# Shaping a minibinder for a bacterial DUF3224 protein

A site made largely of β-strands poses a double chemical problem: backbone groups need well-aligned hydrogen-bond partners, while the nonpolar and charged side chains around them need compatible neighbours. Here an 82-residue minibinder meets such a site on a bacterial DUF3224 domain-containing protein.

Target sequence: MSVRTMAILTIFCLSTWLTASAESGKETNMNTAQSQTEPRTRAKAKITVQNSEAKPYDQTVSPALVEIRLSETFTGGIDGESPVRALQVLRDDKSACLVSAQRFSGKLGGRQGTFVLQGSETVENGKIKATWFVIPGSGTSDLSGLRGEGGFDGDFGKGSDGWLDYWFE

Starting binder: SSDSFKVLLLIAVNGIMIVIKRNDDDPDLIDIIADGGVVTIPADDFDYVKNTKYDDDDNIVYVYVIDKDGNEKEYKVYLDDN

Predicted structure:
């Protein structure tokens, strides 16, 4: 299957929700006032990369900048497929930082629909760790109103264990 | 020179990490490395990776590369021989 995803995704999401999710207050008072008021459900999945395209766009100095397009398959409580675009900052020691956006299609907790995840990833010592969140307003069909946040981790390239703590508005 | 870059790409397919780097001995060559398998190609034959595919039956990673002239080339990294 050689489908190239032509999802048009700007590097910087023009969104006010980024300011709402920024944790600028590194205060010691992080108590229950920061807790969500709505019940949350955790869904888990194994995540596997199926295809990868990688195109450097700046190798004038280290670290290199690379555009990445790939496809992911989710199996589990998140069950479906997701084309991904990412920007990778790649160092000569094989460590990397990435930002990503992807549209998931399939089922979340038995609900059929689509949604968009924005992610931030680090690769170090062959391990990948990530945080991601559902872009507000991106849910469709039975996932309309979806909110969520979570992450994934694993050995880079060997599939990852991901989770999403989600709720509906 | 910008030849200080050793690692050019770090990508993955189906549980296999792929590293593309400059050859240690000859700056006109690059290595495509996956799970102990390696294919060495002329640097002029490499601009970027257009696609990757893993053949589980034969244990081969296919790397589809666009060269500096815009032509697509297919490279096979054989994993069983390493």
């Amino acid at each position: 299957m050689s489908v190239r995803t032509m999802a048009i995704l700007t590097i910087f999401c023009l969104s006010t929700w980024l300011t709402a999710s920024a944790e600028s207050g590194k205060e010691t008072n992080m108590n229950t006032a920061q807790s969500q008021t709505e019940p949350r459900t955790r869904a888990k999945a194994k995540i596997t990369v199926q295809n990868s395209e990688a195109k450097p766009y700046d190798q004038t100095v280290s670290p290199a900048l690379v555009e990445i397009r790939l496809s992911e398959t989710f199996t589990g409580g998140i069950d479906g497929e997701s084309p991904v675009r990412a920007l990778q900052v790649l160092r000569d020691d094989k460590s990397a930082c990435l930002v990503s956006a992807q549209r998931f299609s399939g089922k979340l907790g038995g609900r059929q629909g689509t949604f968009v995840l924005q992610g931030s990833e680090t690769v170090e010592n062959g391990k990948i760790k990530a945080t991601w969140f559902v872009i507000p307003g991106s849910g469709t069909s039975d996932l309309s109103g979806l909110r969520g946040e979570g992450g994934f981790d694993g050995d880079f390239g060997k599939g990852s264990d991901g989770w999403l703590d989600y709720w509906f508005e | 020179s910008s030849d200080s870059f050793k690692v050019l790409l770090l990508i993955a397919v189906n549980g296999i990490m792929i590293v593309i780097k400059r050859n240690d001995d000859d700056p006109d060559l690059i290595d495509i490395i996956a799970d102990g398998g390696v294919v060495t190609i002329p640097a002029d034959d490499f601009d970027y990776v257009k696609n990757t595919k893993y053949d589980d039956d034969d244990n081969i990673v296919y790397v589809y590369v666009i060269d500096k002239d815009g032509n697509e080339k297919e490279y096979k990294v054989y994993l069983d021989d390493n």

All structures, and every verdict on whether a mutation helps, harms or preserves binding, are computed rather than measured. Each variant is compared with the baseline, the best design so far, and every mutation is in the binder.

## The contact strands

Problem: What does Y48R do in the binder's fifth strand?

Solution: It comes out behind in the prediction. Y48 rests against target K55, whereas the arginine variant cannot be placed reliably. Repulsion between the positive charges is a plausible cause.

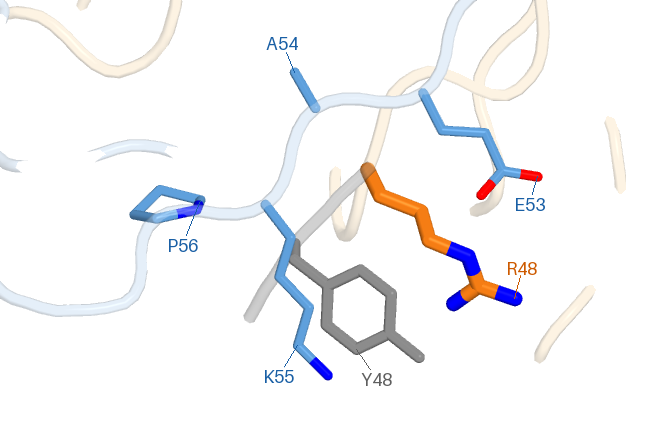
Y48R near target E53, A54, K55 and P56, with the old side chain gray, the new one orange and target residues blue. In every panel, a dashed line is a polar contact in that particular model; the text follows the consensus of the predictions, so the two can differ.

Problem: How does I11W fare in the first strand?

Solution: The modelled interface deteriorates. I11 only grazes target S52, A54 and F156, and tryptophan leaves the binding arrangement uncertain, perhaps because its ring lacks room.

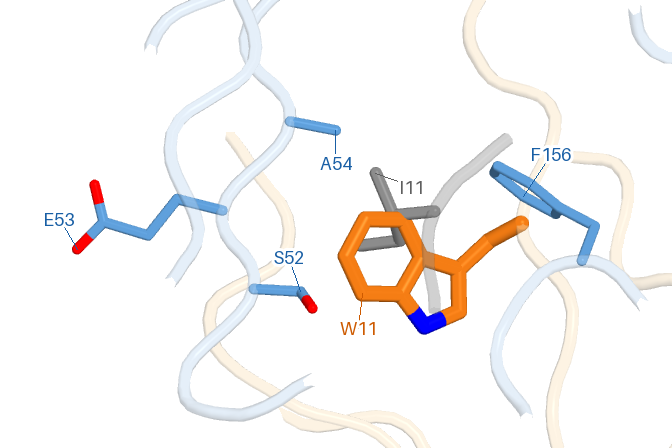
I11W beside target S52, A54 and F156.

Problem: What about V13Y, further along that strand?

Solution: This variant falls behind in the prediction. V13 brushes target V49 and Q50; tyrosine yields no dependable model of the complex. Light contact need not mean spare space.

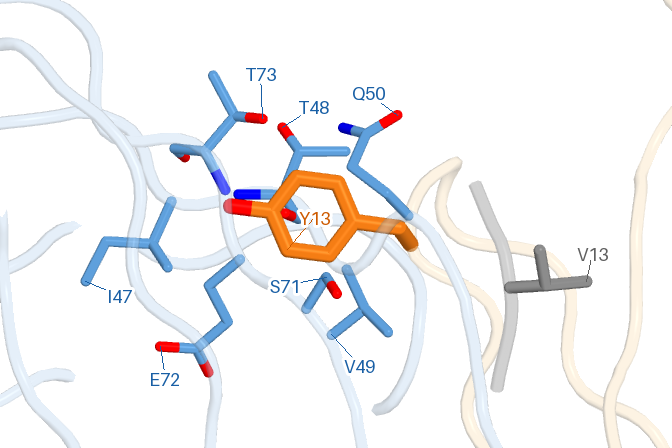
V13Y laid onto the earlier design's pose, near target I47, V49 and Q50.

Problem: What follows from Y48W in the fifth strand?

Solution: The modelled interface improves, and Y48W enters the baseline. Tryptophan keeps tyrosine's contact with target K55 and also reaches E53. Its broader, uncharged ring probably covers the hydrocarbon portions of both side chains.

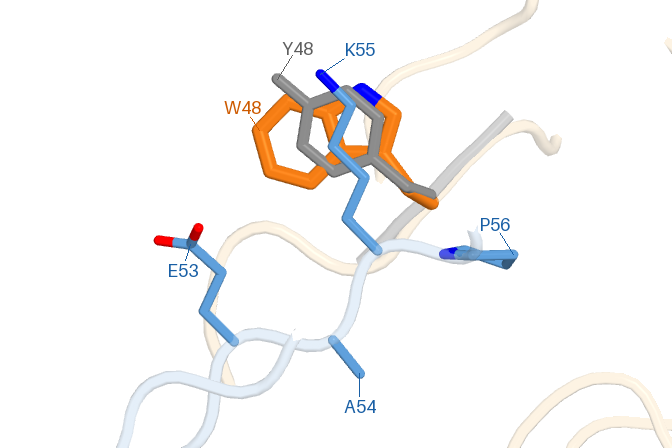
Y48W beside target E53 and K55.

Problem: How does the neighbouring V49M compare?

Solution: It comes out behind in the prediction. Methionine retains valine's backbone hydrogen bond to target A54 and adds packing along S52, E53 and A54, while binder N51 gains bonds to S52. However, binder A12 and N14 lose their bonds to target S52 and V49, suggesting that the local gain disturbs alignment elsewhere.

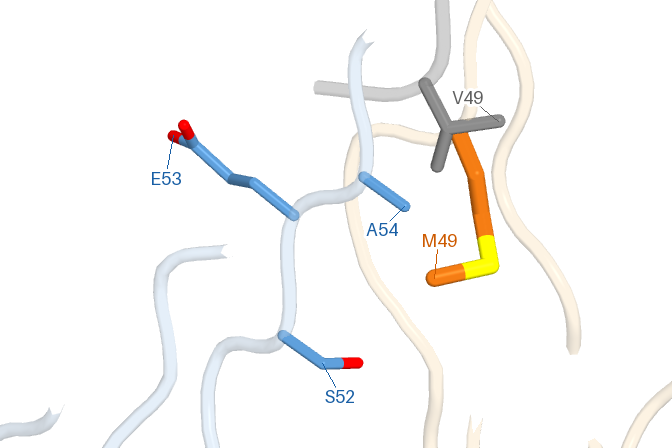
V49M beside target S52, E53 and A54.

## The loops and the backbone pairing

Problem: What does F5P do in the binder's N-terminal loop?

Solution: It comes out ahead in the prediction and is carried forward. Proline preserves phenylalanine's contacts with target Q59, V61 and A64 but gives up S62, which now forms a backbone hydrogen bond with binder D3. Removing the aromatic ring may let the loop settle differently.

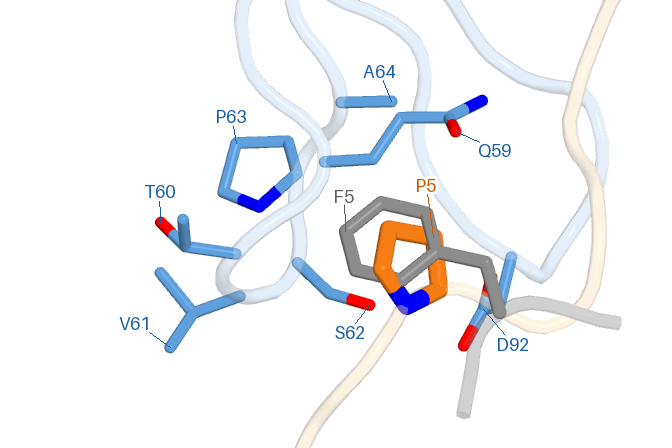
F5P among target Q59, V61, S62 and A64.

Problem: Back in the fifth strand, what does V49E bring?

Solution: The modelled interface deteriorates. Glutamate keeps the backbone pairing with target A54 and adds another bond to it, and binder N51 replaces T52 in pairing with target S52. As with methionine, binder A12 and N14 lose their bonds, so β-branched valine may hold the strand in better alignment.

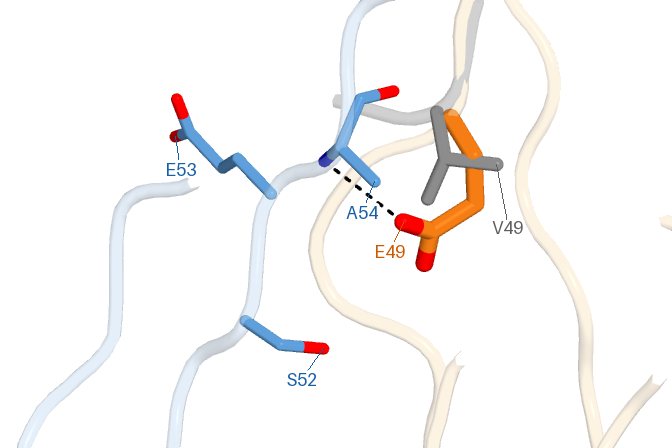
V49E near target S52, E53 and A54.

Problem: How does G15D fare in the loop after the first strand?

Solution: The modelled interface improves, so G15D joins Y48W+F5P in the baseline. Aspartate maintains glycine's backbone bond to target G157 and adds contact with G159. This may outweigh two lost interactions, binder L10 with target F156 and binder I16 with G157.

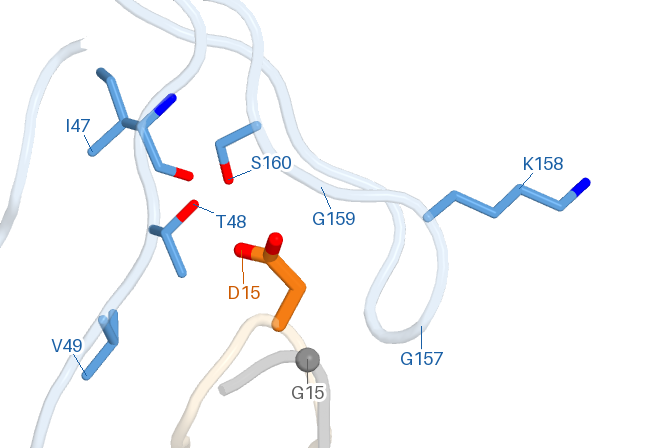
G15D beside target G157, K158 and G159.

## The first strand and its flanking loops

Problem: What happens with L10D in the first strand?

Solution: The prediction puts it far behind. L10 lies against target L90 and V123, its backbone bonded to Q88. Aspartate contacts L90, K94 and F156 instead, and binder D15 loses its hold on target G157 and G159. Burying a charge in this largely nonpolar patch is probably costly.

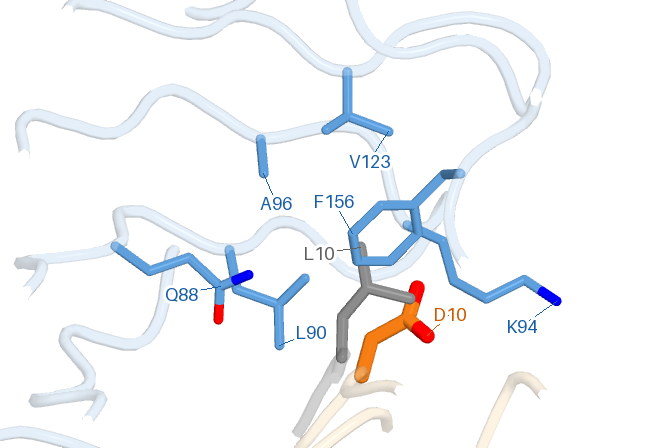
L10D among target Q88, L90, K94, V123 and F156.

Problem: What does P5R change in the N-terminal loop?

Solution: It finishes about level in the prediction, and proline stays. Arginine keeps proline's packing partners, adds target S62 and hydrogen-bonds to Q59, but binder D3 loses its bond to S62. These changes may cancel, implying that proline's rigidity is not essential.

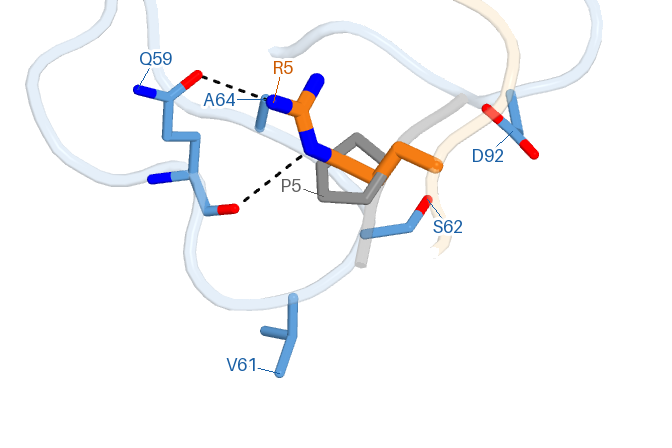
P5R near target Q59, V61, S62 and A64.

Problem: How does V7G affect the same loop?

Solution: The modelled interface deteriorates sharply. V7 nestles against target L90 and D92, with a backbone hydrogen bond to D92. Glycine merely skims A64 and L90, and binder K6 also loses its bond to D92. Valine's packing probably positions this stretch of backbone.

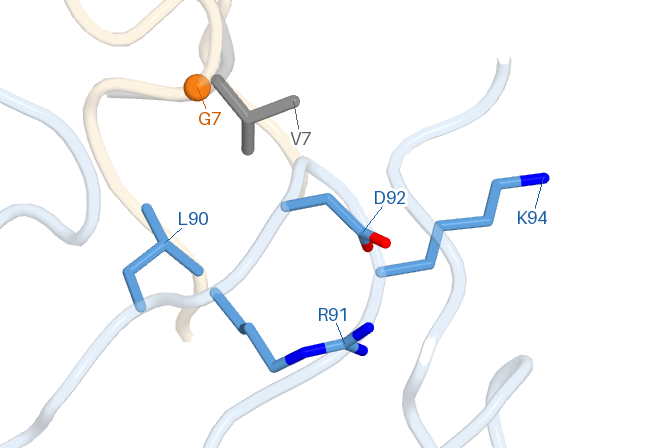
V7G beside target L90, D92 and K94.

Problem: And what about V7K?

Solution: It comes out far behind in the prediction. Lysine gives up valine's contacts for a faint touch on target Q59, while binder D3 and K6 lose their backbone bonds to the target. A long, charged chain apparently cannot replace a compact nonpolar one.

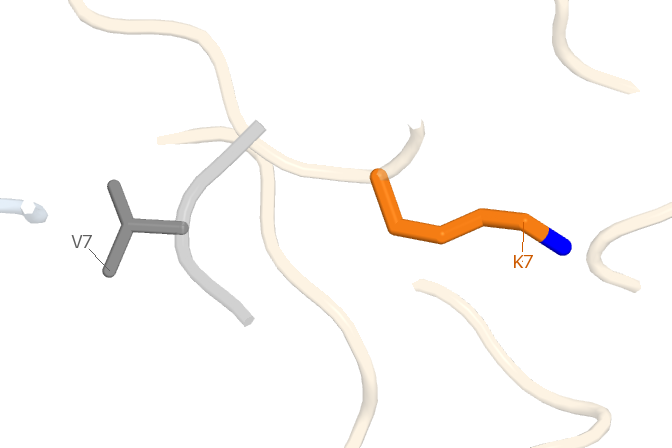
V7K with the old binder laid onto the new pose and no target residue close enough to draw.

Problem: What does L8G do in the first strand?

Solution: The modelled interface deteriorates greatly. Leucine and glycine alike scarcely reach target Q59, V66 and L90, so their direct contacts do not explain the result. Binder D3 loses its bond to target S62, and P5 its packing against V61 and A64, hinting that leucine supports the binder's local shape.

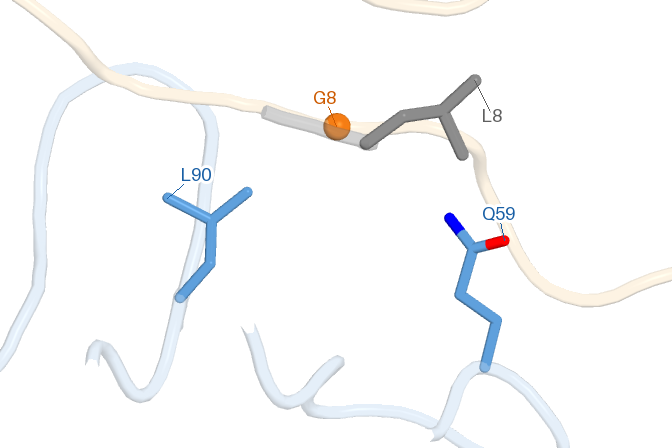
L8G near target Q59 and L90.

Problem: How does A12L compare, later in that strand?

Solution: It ends up behind in the prediction. Leucine preserves alanine's backbone bond to target S52 but trades contact with target F156 for target V49. The small methyl group may fit better, though the contacts leave the cause open.

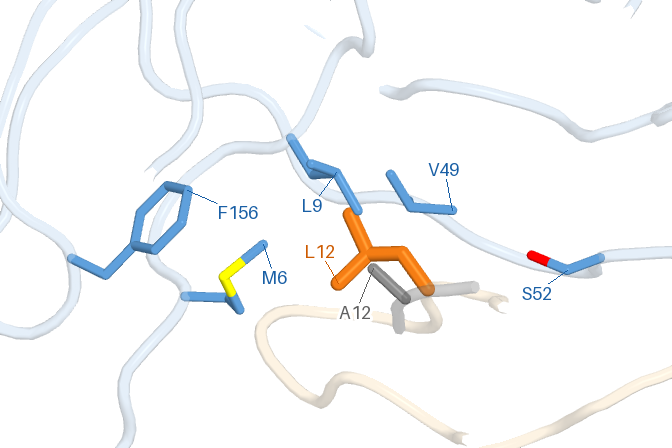
A12L among target V49, S52 and F156.

Problem: What comes of N14Q in the following loop?

Solution: The modelled interface holds roughly steady, and the baseline keeps asparagine. Both residues pair with the backbone of target V49. Glutamine adds a hydrogen bond to Q50, which may simply replace one made with water.

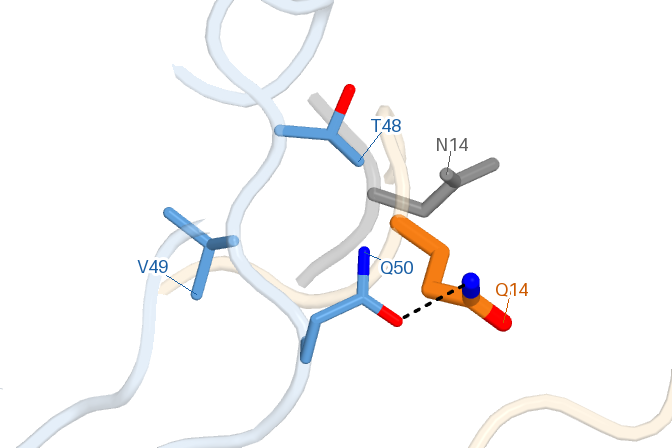
N14Q beside target T48, V49 and Q50.

## The whole interface

The best design carries F5P+G15D+Y48W and comes out far ahead of the start in the prediction, with a confidently modelled interface.

Final binder: SSDSPKVLLLIAVNDIMIVIKRNDDDPDLIDIIADGGVVTIPADDFDWVKNTKYDDDDNIVYVYVIDKDGNEKEYKVYLDDN

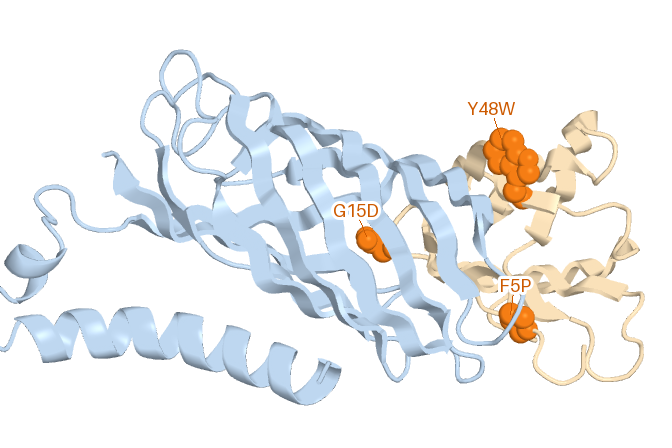
The final complex, with the target pale blue, the binder pale orange and the side chains changed by F5P+G15D+Y48W as orange spheres.

The predictions favor a binder whose backbone hydrogen bonds stay aligned: binder N14, T52 and V49 pair with target V49, S52 and A54 respectively, binder K6 and V7 hold target D92, and binder D15 meets target G157. Nonpolar side chains support this network, with binder V7 and L10 against target L90, and L8 probably bracing the fold.

Elsewhere on the binder, they favor a broad aromatic ring at 48, aspartate over glycine at 15, and proline or arginine over phenylalanine at 5; either amide serves at 14. They disfavor glycine at 7 or 8, lysine at 7, aspartate at 10, arginine at 48, bulkier residues at 11 to 13, and longer replacements for valine at 49 that gain local contacts while losing backbone bonds elsewhere.